# Supplementary Note: Sequence Changes in a Nanobody Modelled Against TusB

A tyrosine opens the most distinctive stretch of this site: directly after it, a short loop runs through small residues to a neighbouring aspartate and glutamate. The loop belongs to TusB from Rheinheimera, a subunit of the sulfurtransferase complex that helps deliver sulfur for tRNA modification. The binder is a nanobody, a single antibody domain that meets its target mainly through three loops, CDR1, CDR2 and CDR3. Every structure here is modelled, and every effect on binding comes from a computed interface score; nothing has been measured at the bench.

Target sequence: MQNIHFPLLLVYAGSDELLALPDLSALLQFLAQPQLLVYGADTLIDSAGLQWNLDAEHRLSETGRIWSLHELTLLVQRHFFAQDQCCASKIAAADIPALISLVQQDAEANA

Starting nanobody sequence: QVQLVESGGGLVQSGDSLRLSCTASGRISSFYVVGWYRQAPGKRRELVADIFSNGRTNYADSVKGRFTISRDNTKDTVYLQMNSLKPEDTAVYYCNAYRLHYKKEYWGKGTQVTVSS

Folding the sequences together gives this model.
């Protein structure tokens, strides 16, 4: 992998749903599910706030967009609001990796 | 928790149209894919149509050209427009949705569509 910084957030076009990918193994497991693959529409945001595109051959390329902690906090709050989680507006973290870990922890607790 | 509520079913004649609605109790944008399945008596449940978050759609061969699936995120609803209905379309139609974040599938209770000749 190029200089992508784990953990990652996967953003689906047209959805408020986010998927946390804590490491390369998690990313590869996601990519191994062809019936759920969204061709060329998926966006990844890494722990440095860098946005990446994932193409149909599973190659990553930087878009040049950089997300701030504030912007990502709003995105994560929107995710939890769409899941009917109470207190979504109070969700915050000290940094981007911790913010992404909140998404992962919720998924694990409610799987 | 998550509820999917179907509506729009009923008794119609061959050649008529119906529009089914599936409304989510939360945001429809929280699902990766939403779709319609149907089950006729004595038959297996089959996919009719689905729509992904990015707008991609799939249709069963038996309904292509007659049925159209669409999504309205402002109403948290997925629609199935069913034109040129045939007696063979008679079934209970179920809404189905999948959340990738939780790896969970959700089903509605179904709505009956009956097409008389």
């Amino acid at each position: 992998m190029q200089n992508i910084h784990f953990p990652l957030l996967l953003v689906y076009a047209g959805s408020d749903e986010l998927l946390a990918l804590p490491d390369l193994s998690a990313l590869l497991q996601f990519l191994a599910q062809p019936q759920l693959l969204v061709y060329g529409a998926d966006t990844l945001i890494d722990s440095a706030g860098l946005q990446w595109n994932l193409d149909a051959e599973h190659r990553l390329s930087e878009t040049g967009r950089i997300w701030s902690l504030h912007e990502l906090t709003l995105l994560v709050q929107r995710h939890f609001f769409a899941q009917d989680q109470c207190c979504a507006s109070k969700i915050a973290a000290a940094d981007i990796p911790a913010l992404i870990s909140l998404v992962q922890q919720d998924a694990e607790a409610n799987a | 928790q998550v509820q999917l509520v179907e509506s729009g079913g009923g008794l119609v004649q061959s050649g008529d149209s119906l529009r089914l609605s599936c409304t989510a109790s939360g945001r429809i944008s929280s699902f990766y894919v939403v779709g319609w399945y149907r089950q006729a008596p004595g038959k297996r449940r089959e996919l009719v149509a689905d729509i992904f978050s990015n707008g991609r759609t799939n249709y069963a061969d038996s309904v292509k050209g007659r049925f159209t699936i669409s999504r309205d995120n402002t109403k948290d609803t997925v629609y199935l427009q069913m034109n040129s209905l045939k007696p063979e379309d008679t079934a209970v139609y179920y809404c189905n949705a999948y959340r990738l974040h939780y790896k969970k599938e959700y089903w509605g209770k179904g709505t009956q569509v009956t097409v008389s000749s």

Numbering is sequential along each chain, so the nanobody numbers do not follow an antibody scheme. On the target, the loop runs from Tyr12 to Glu17. Beside it lie a helical stretch containing Leu37, Val38 and Tyr39, a second around His79, Ala82 and Gln83, and a third containing Asp106, Ala107 and Asn110. The surface therefore mixes greasy patches, aromatic rings and acidic groups. The starting nanobody has no dependable modelled placement on it, so its own contacts cannot be listed. Mutations are tried in sequence, each on the working design, meaning the best design so far.

## 1. Tyr32Val

This mutation replaces an aromatic residue in CDR1 of the nanobody with a small aliphatic one. By the model's reckoning, the Tyr32Val variant is about as good a binder as the working design, which stays unchanged. In the variant, Val32 rests against the target's Tyr12. The original tyrosine has no reliable contacts for comparison. A plausible reading is that apolar contact with Tyr12 does not demand a large aromatic side chain here.

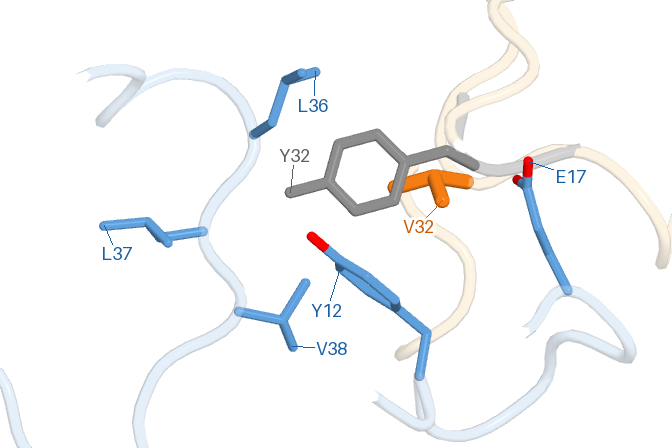
Tyr32Val in close-up, with the old side chain in gray, the new one in orange and target residues, including Tyr12, Glu17 and Leu37, in blue. The close-ups each come from a single predicted structure, whose polar contacts are dashed; the text follows the consensus of the predictions, so the two can differ.

## 2. Tyr102Arg

Position 102 lies in CDR3, and the mutation exchanges a neutral aromatic side chain for a long, positively charged one. As a result of Tyr102Arg, predicted affinity toward the target is lost, and the working design is kept. Neither residue has a trustworthy modelled contact, so the interface itself does not explain the result. The loss of the aromatic ring may matter, since arginine offers charge but no ring to lay against the target.

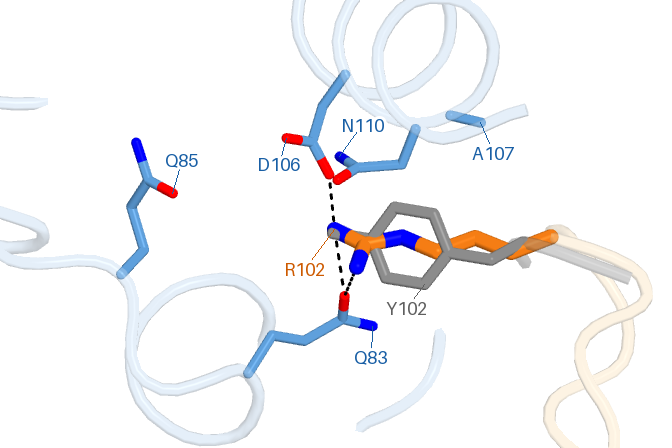
Tyr102Arg in close-up, with target residues Gln83, Gln85, Asp106, Ala107 and Asn110.

## 3. Ser30Arg/Asn54Tyr

Two mutations arrive together: Ser30Arg in CDR1 and Asn54Tyr in CDR2. So, the Ser30Arg/Asn54Tyr variant versus the working design: the variant is predicted to bind weaker, and neither mutation is carried forward. No dependable contacts are available at either position, before or after. Both mutations put a much larger side chain where a small polar one stood, so crowding is a possible cause. The pair cannot show whether one mutation or both are responsible.

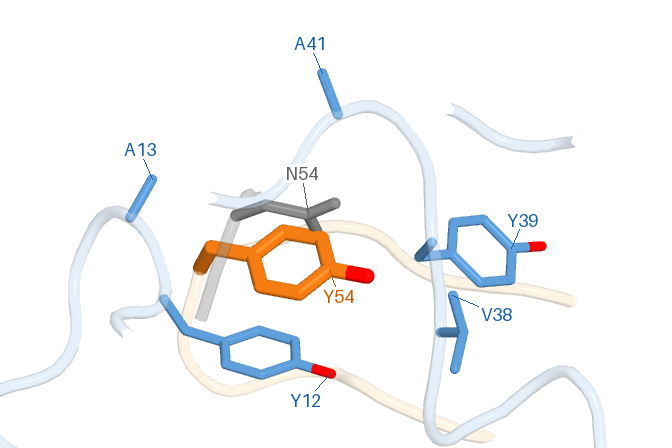
The Asn54Tyr position in close-up, with target residues Tyr12, Ala13, Val38, Tyr39 and Ala41.

## 4. Arg56Met

In CDR2, this mutation exchanges a charged arginine for methionine, which is also long and flexible but uncharged. Against the target, the Arg56Met variant is predicted to perform worse than the working design, so Arg56 remains. The model places neither side chain with confidence, leaving the contacts silent on the cause. Since methionine retains much of the reach, the missing positive charge is a reasonable suspect.

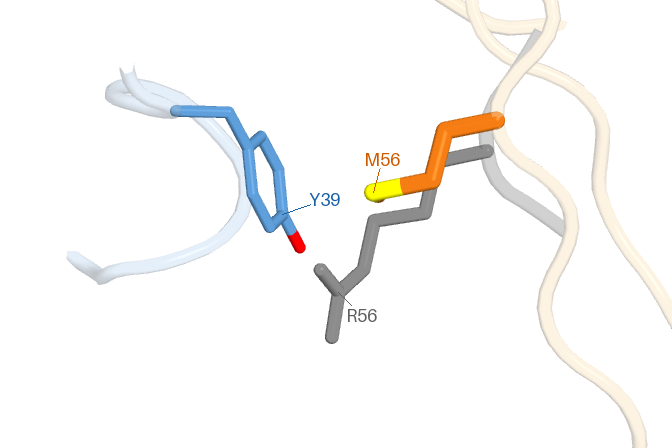
Arg56Met in close-up, with target residue Tyr39.

## 5. Tyr98His

Tyr98 sits near the start of CDR3. Histidine keeps a ring at this position, but a smaller and more polar one. By the model's reckoning, the Tyr98His variant is a weaker binder than the working design, and the tyrosine stays. Neither version makes a contact that can be relied on. The outcome may reflect the loss of aromatic surface, though the modelled interface cannot confirm it.

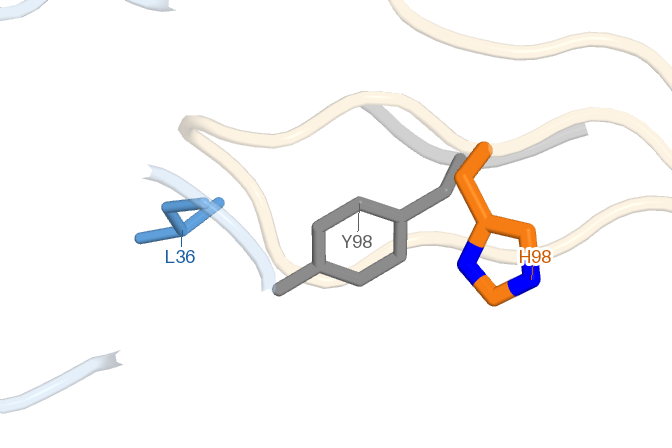
Tyr98His in close-up, with target residue Leu36.

## 6. His101Ile

At position 101, in the middle of CDR3, a polar histidine becomes a purely aliphatic isoleucine. As a result of His101Ile, computed affinity toward the target is lost, and His101 is retained. Once more there is no secure placement of either side chain, so no specific contact can be blamed. Isoleucine's side chain cannot form hydrogen bonds, which may be a handicap on a surface carrying acidic and amide groups.

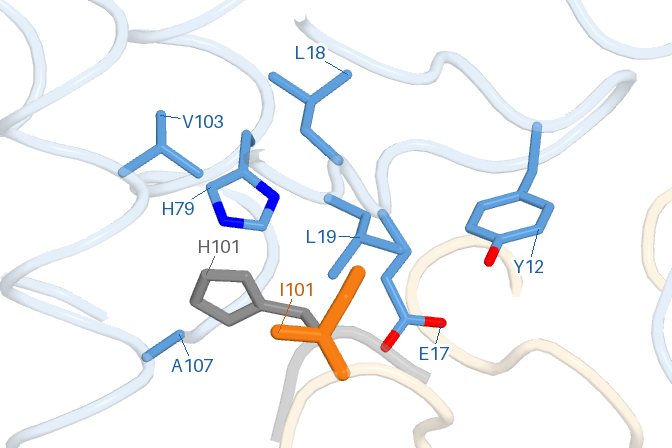
His101Ile in close-up, with target residues including Glu17, Leu18, His79 and Ala107.

## 7. Ser29Thr

This CDR1 mutation is conservative: threonine keeps serine's hydroxyl and adds a methyl group. So, the Ser29Thr variant versus the working design: the variant is predicted to bind tighter, and it becomes the new working design. Thr29 hydrogen-bonds through its backbone to the target's Ser15 and to the backbone of Asp16, while its side chain also hydrogen-bonds to Asp16. Serine had no dependable contacts, so it is unclear which of these are new. The retained hydroxyl suits the polar loop, and the extra methyl may help settle the residue there.

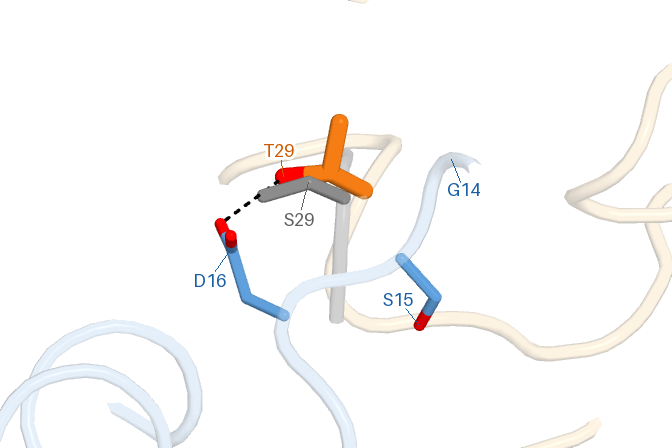
Ser29Thr in close-up, with target residues Gly14, Ser15 and Asp16.

## 8. Tyr98Glu

The mutation returns to position 98 in CDR3, now replacing the aromatic tyrosine with a negatively charged glutamate. Against the target, the Tyr98Glu variant is predicted to perform far worse than the working design, which is left as it was. In the working design, Tyr98 lies against the target's Leu36. Glutamate has no reliable placement and no such contact. A charged carboxylate is probably a poor substitute for an aromatic ring beside a greasy leucine.

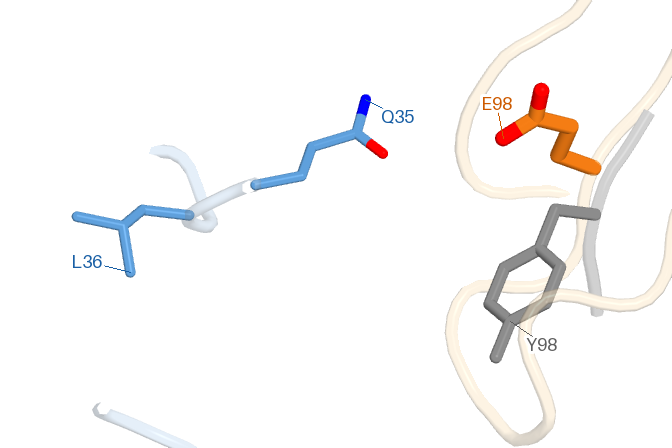
Tyr98Glu in close-up, with target residues Gln35 and Leu36.

## 9. Tyr98Ile/Leu100Tyr

Two CDR3 mutations are combined: Tyr98Ile removes an aromatic ring, and Leu100Tyr introduces one two positions along. By the model's reckoning, the Tyr98Ile/Leu100Tyr variant is a much weaker binder than the working design, and both mutations are dropped. Before the change, Tyr98 meets Leu36 of the target, while Leu100 nestles among Tyr12, Leu19 and Phe30 and hydrogen-bonds through its backbone to Glu17. Neither replacement has a dependable placement. The changed shapes of the two side chains may disrupt this packing, but their separate contributions cannot be told apart.

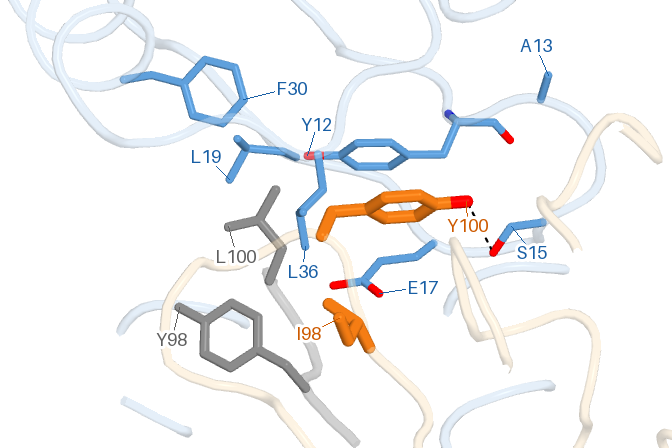
Leu100Tyr and Tyr98Ile in close-up, with target residues including Tyr12, Glu17, Leu19, Phe30 and Leu36.

## 10. Arg56Ile

Position 56 in CDR2 changes again, this time from arginine to the shorter, branched isoleucine. As a result of Arg56Ile, predicted affinity toward the target is lost, and arginine stays in the working design. Arg56 lies against the target's Tyr39, whereas Ile56 has no trustworthy contact. Positive charge can complement an aromatic ring, which may be why an uncharged aliphatic residue is a poor replacement, as methionine also is.

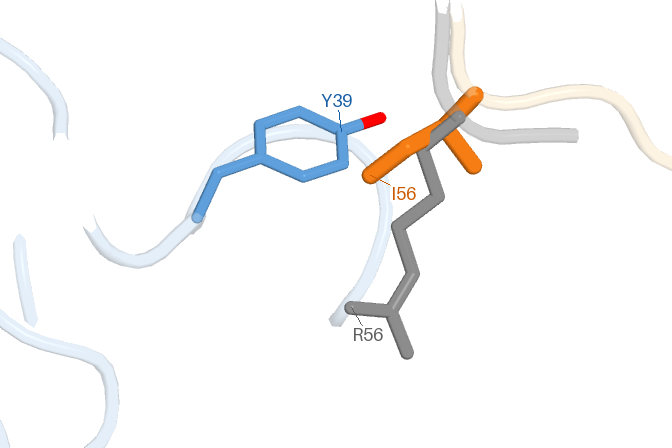
Arg56Ile in close-up, with target residue Tyr39.

## 11. Gly26Ser/His101Ser

One mutation, Gly26Ser, adds a small hydroxyl side chain in CDR1; the other, His101Ser, shortens a polar side chain in CDR3. So, the Gly26Ser/His101Ser variant versus the working design: the variant is predicted to bind tighter, and both mutations are carried forward.

Gly26 has no steady contact, while Ser26 hydrogen-bonds to the target's Asp84. His101 packs among Glu17, His79, Val103 and Ala107, and its side chain hydrogen-bonds to Asp106 and to the backbone of Leu18. Ser101 gives these up but hydrogen-bonds through its side chain to Glu17 and Gln83. The backbone hydrogen bond from position 101 to Glu17 persists. Elsewhere, Leu100 loses its packing on Leu19, and Lys104 loses its packing on Ala111. The new polar contacts may outweigh the lost packing, but the share owed to each serine is unresolved.

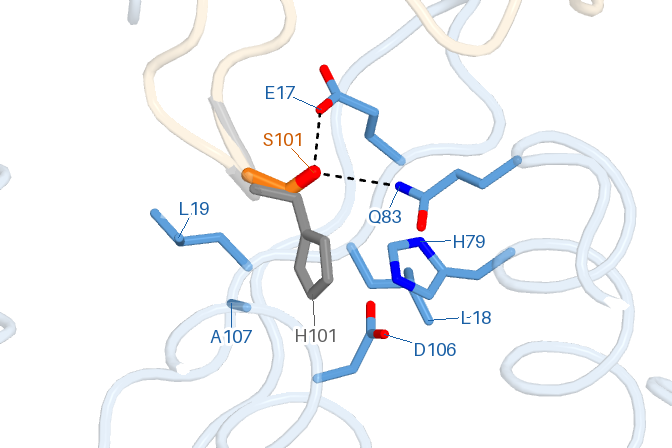
His101Ser in close-up, with target residues including Glu17, His79, Gln83 and Asp106.

## 12. Leu100Asn

In CDR3, the mutation replaces apolar leucine with a polar amide of similar size. Against the target, the Leu100Asn variant is predicted to perform worse than the working design, so Leu100 is kept. The asparagine still rests on Tyr12 and keeps the backbone hydrogen bond to Glu17; its side chain even adds a hydrogen bond to Tyr12. In CDR2, Asn54 gains packing on Val38, but Arg56 loses its contact with Tyr39. The likely cost is polarity: an amide is less at home than leucine in a greasy setting.

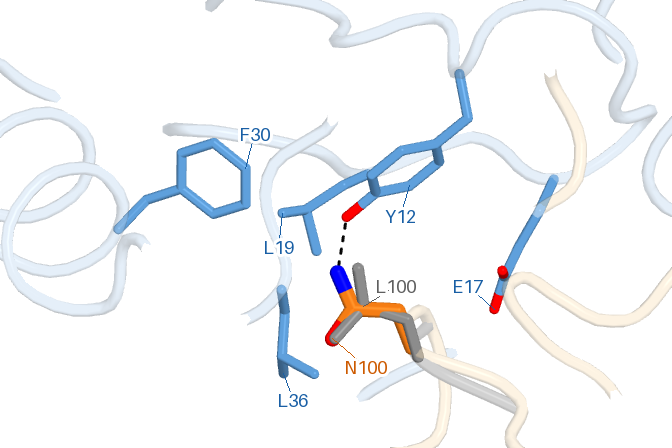
Leu100Asn in close-up, with target residues including Tyr12, Glu17, Leu19 and Leu36.

## 13. Leu100Lys

The same CDR3 leucine now gives way to a long, positively charged lysine. By the model's reckoning, the Leu100Lys variant is a much weaker binder than the working design, and the mutation is not retained. Lys100 preserves the packing on Tyr12 and the backbone hydrogen bond to Glu17, and its side chain hydrogen-bonds to Gln35. Ser101 gains packing on Glu17, while Arg56 again parts from Tyr39. Placing a charge where an apolar side chain sat may cost more than the added hydrogen bond returns.

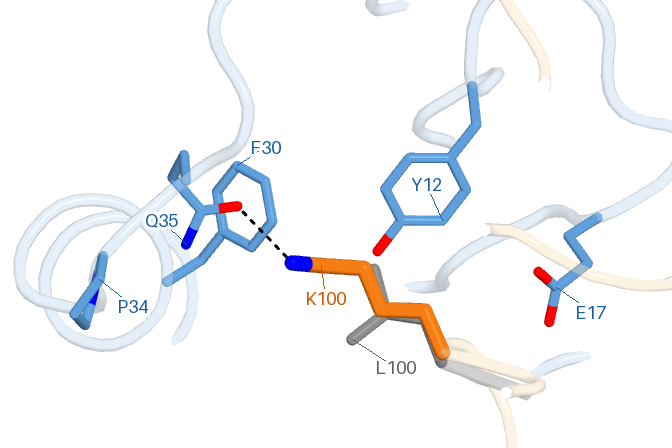
Leu100Lys in close-up, with target residues including Tyr12, Glu17, Phe30 and Gln35.

## 14. Lys104Trp

Toward the end of CDR3, a flexible, charged lysine is replaced by the bulky aromatic tryptophan. As a result of Lys104Trp, much of the predicted affinity toward the target is lost, and Lys104 remains. The lysine side chain hydrogen-bonds to the backbone of the target's Asn110. Tryptophan has no dependable placement, so that contact can no longer be counted on. Its rigid bulk may simply be a poor fit where a slender, flexible chain sat.

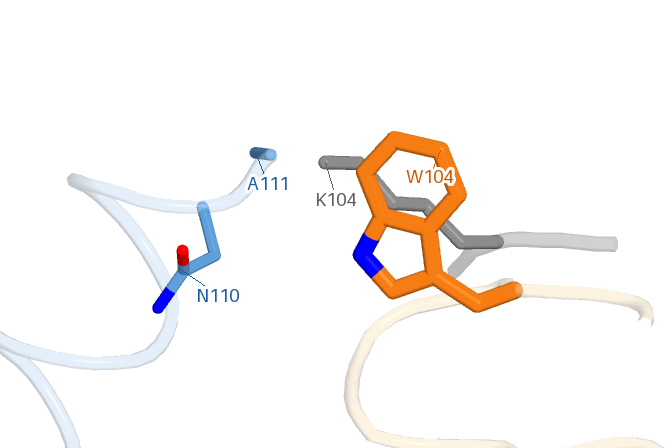
Lys104Trp in close-up, with target residues Asn110 and Ala111.

## 15. Glu105Asn

Next to Lys104 in CDR3, this mutation exchanges a negatively charged side chain for a neutral amide. So, the Glu105Asn variant versus the working design: the variant is predicted to bind tighter, and it becomes the new working design. Position 105 has no steady target contact before or after. The recorded gains lie elsewhere: Arg27 forms a backbone-to-backbone hydrogen bond with Ala82, Asn54 packs on Tyr39, and Ser101 packs on Glu17. These do not explain how a distant change acts, but removing negative charge may ease repulsion from a target site that is itself rich in acidic groups.

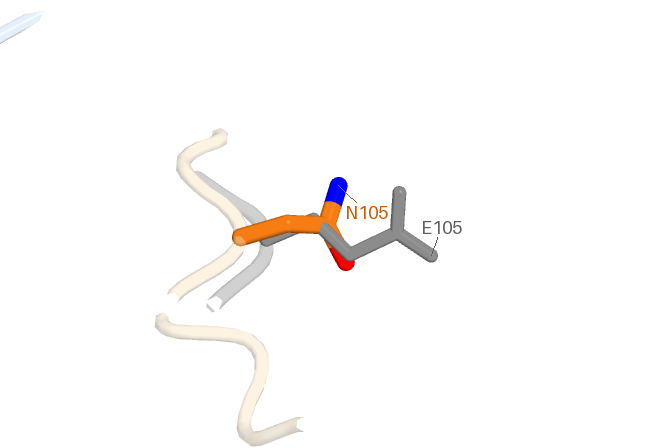
Glu105Asn in close-up, with no target residue near enough to be drawn.

## 16. Leu100Tyr

Leu100Tyr is now tried alone, adding an aromatic ring in CDR3 while Tyr98 stays in place. Against the target, the Leu100Tyr variant is predicted to perform far worse than the working design, which keeps its leucine. Leu100 packs on Tyr12 and Leu36. Tyr100 holds on to Tyr12, exchanges Leu36 for Leu19 and Phe30, and adds a side-chain hydrogen bond to Gln33; the backbone hydrogen bond to Glu17 survives. Meanwhile, CDR1 loses the contacts of Arg27 with Ala82 and the packing of Thr29 on Asp16. The larger ring may find its local partners only at the expense of the wider fit.

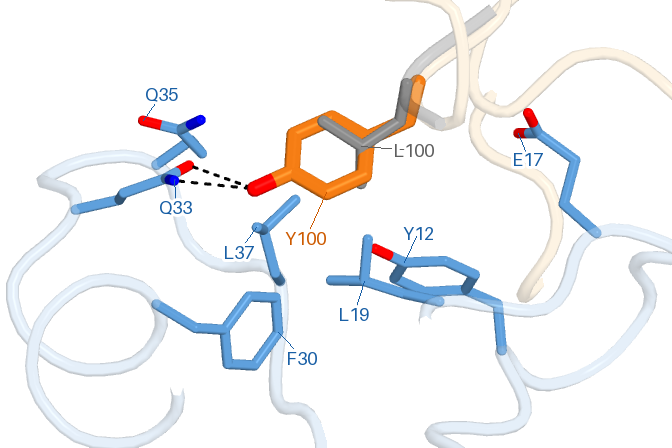
Leu100Tyr in close-up, with target residues including Tyr12, Leu19, Phe30 and Gln33.

## 17. Tyr32Asn

Position 32 in CDR1 changes from a large aromatic residue to a compact polar amide. By the model's reckoning, the Tyr32Asn variant is a stronger binder than the working design, and the mutation is carried forward.

Tyr32 packs on the target's Tyr12, Leu36 and Tyr39. Asn32 keeps only the packing on Tyr39, but its side chain hydrogen-bonds to that residue's backbone, and its own backbone hydrogen-bonds to Glu17. Nearby, Ser30 gains a side-chain hydrogen bond to the backbone of Ala82 and packing on Gln83, and Val33 gains packing on Tyr39. In return, Asn54 loses Tyr39, Leu100 loses Leu36, and Ser101 loses its packing on Glu17. The amide's capacity for hydrogen bonding probably repays the lost aromatic surface.

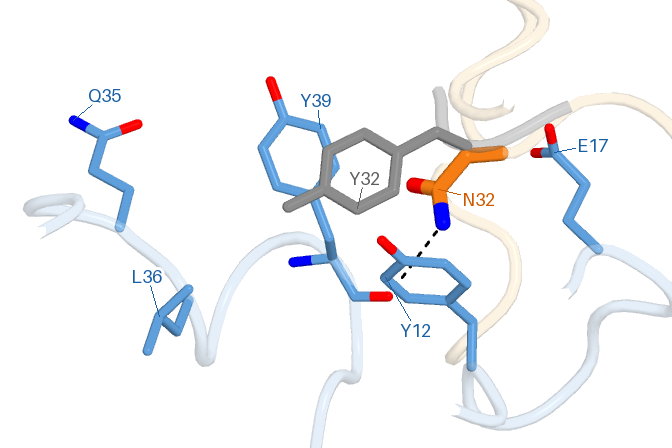
Tyr32Asn in close-up, with target residues including Tyr12, Glu17, Leu36 and Tyr39.

## The best design

The Tyr32Asn variant is the overall best. It carries Gly26Ser, Ser29Thr, Tyr32Asn, His101Ser and Glu105Asn, and is predicted to bind far better than the starting nanobody, with a confidently modelled interface.

Final nanobody sequence: QVQLVESGGGLVQSGDSLRLSCTASSRITSFNVVGWYRQAPGKRRELVADIFSNGRTNYADSVKGRFTISRDNTKDTVYLQMNSLKPEDTAVYYCNAYRLSYKKNYWGKGTQVTVSS

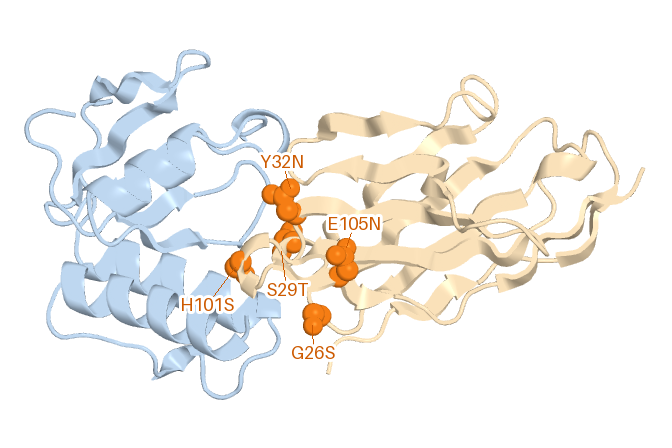
The whole final complex, with the target in pale blue, the binder in pale orange and the side chains that differ from the start as orange spheres.

## What this target wants from a binder

The predictions favor a CDR1 of small, polar residues against the target's acidic loop and the neighbouring helices. Thr29 engages Ser15 and Asp16, Ser30 reaches Ala82 and Gln83, and Asn32 links Glu17 with Tyr39. At position 32, valine merely matches tyrosine while asparagine improves on it, so hydrogen bonding seems worth more than apolar bulk. Large side chains at positions 30 and 54 look unwise, although they were tested only together.

In CDR2, Phe52 covers Val38 and Tyr39, while Ser53 and Asn54 hydrogen-bond to the loop and to Leu37. Arg56 is best kept: both uncharged replacements are predicted to weaken binding.

In CDR3, position 100 wants leucine. Amide, charged and larger aromatic side chains all fare worse there, even when they gain hydrogen bonds, so an added contact is no guarantee of a better design. Position 101 favors a small polar residue over an aliphatic one, though serine's benefit was seen only alongside Gly26Ser. Tyr102 should stay aromatic, as it spans Gln83, Asp106, Ala107 and Asn110, and Lys104 should keep its flexible reach to Asn110. Tyr98 is also best left alone, even though it has no listed contact in the final model.

Finally, the predictions caution against surplus negative charge on the binder: glutamate at position 98 is strongly disfavored, and removing the one at position 105 helps without any direct contact to account for it.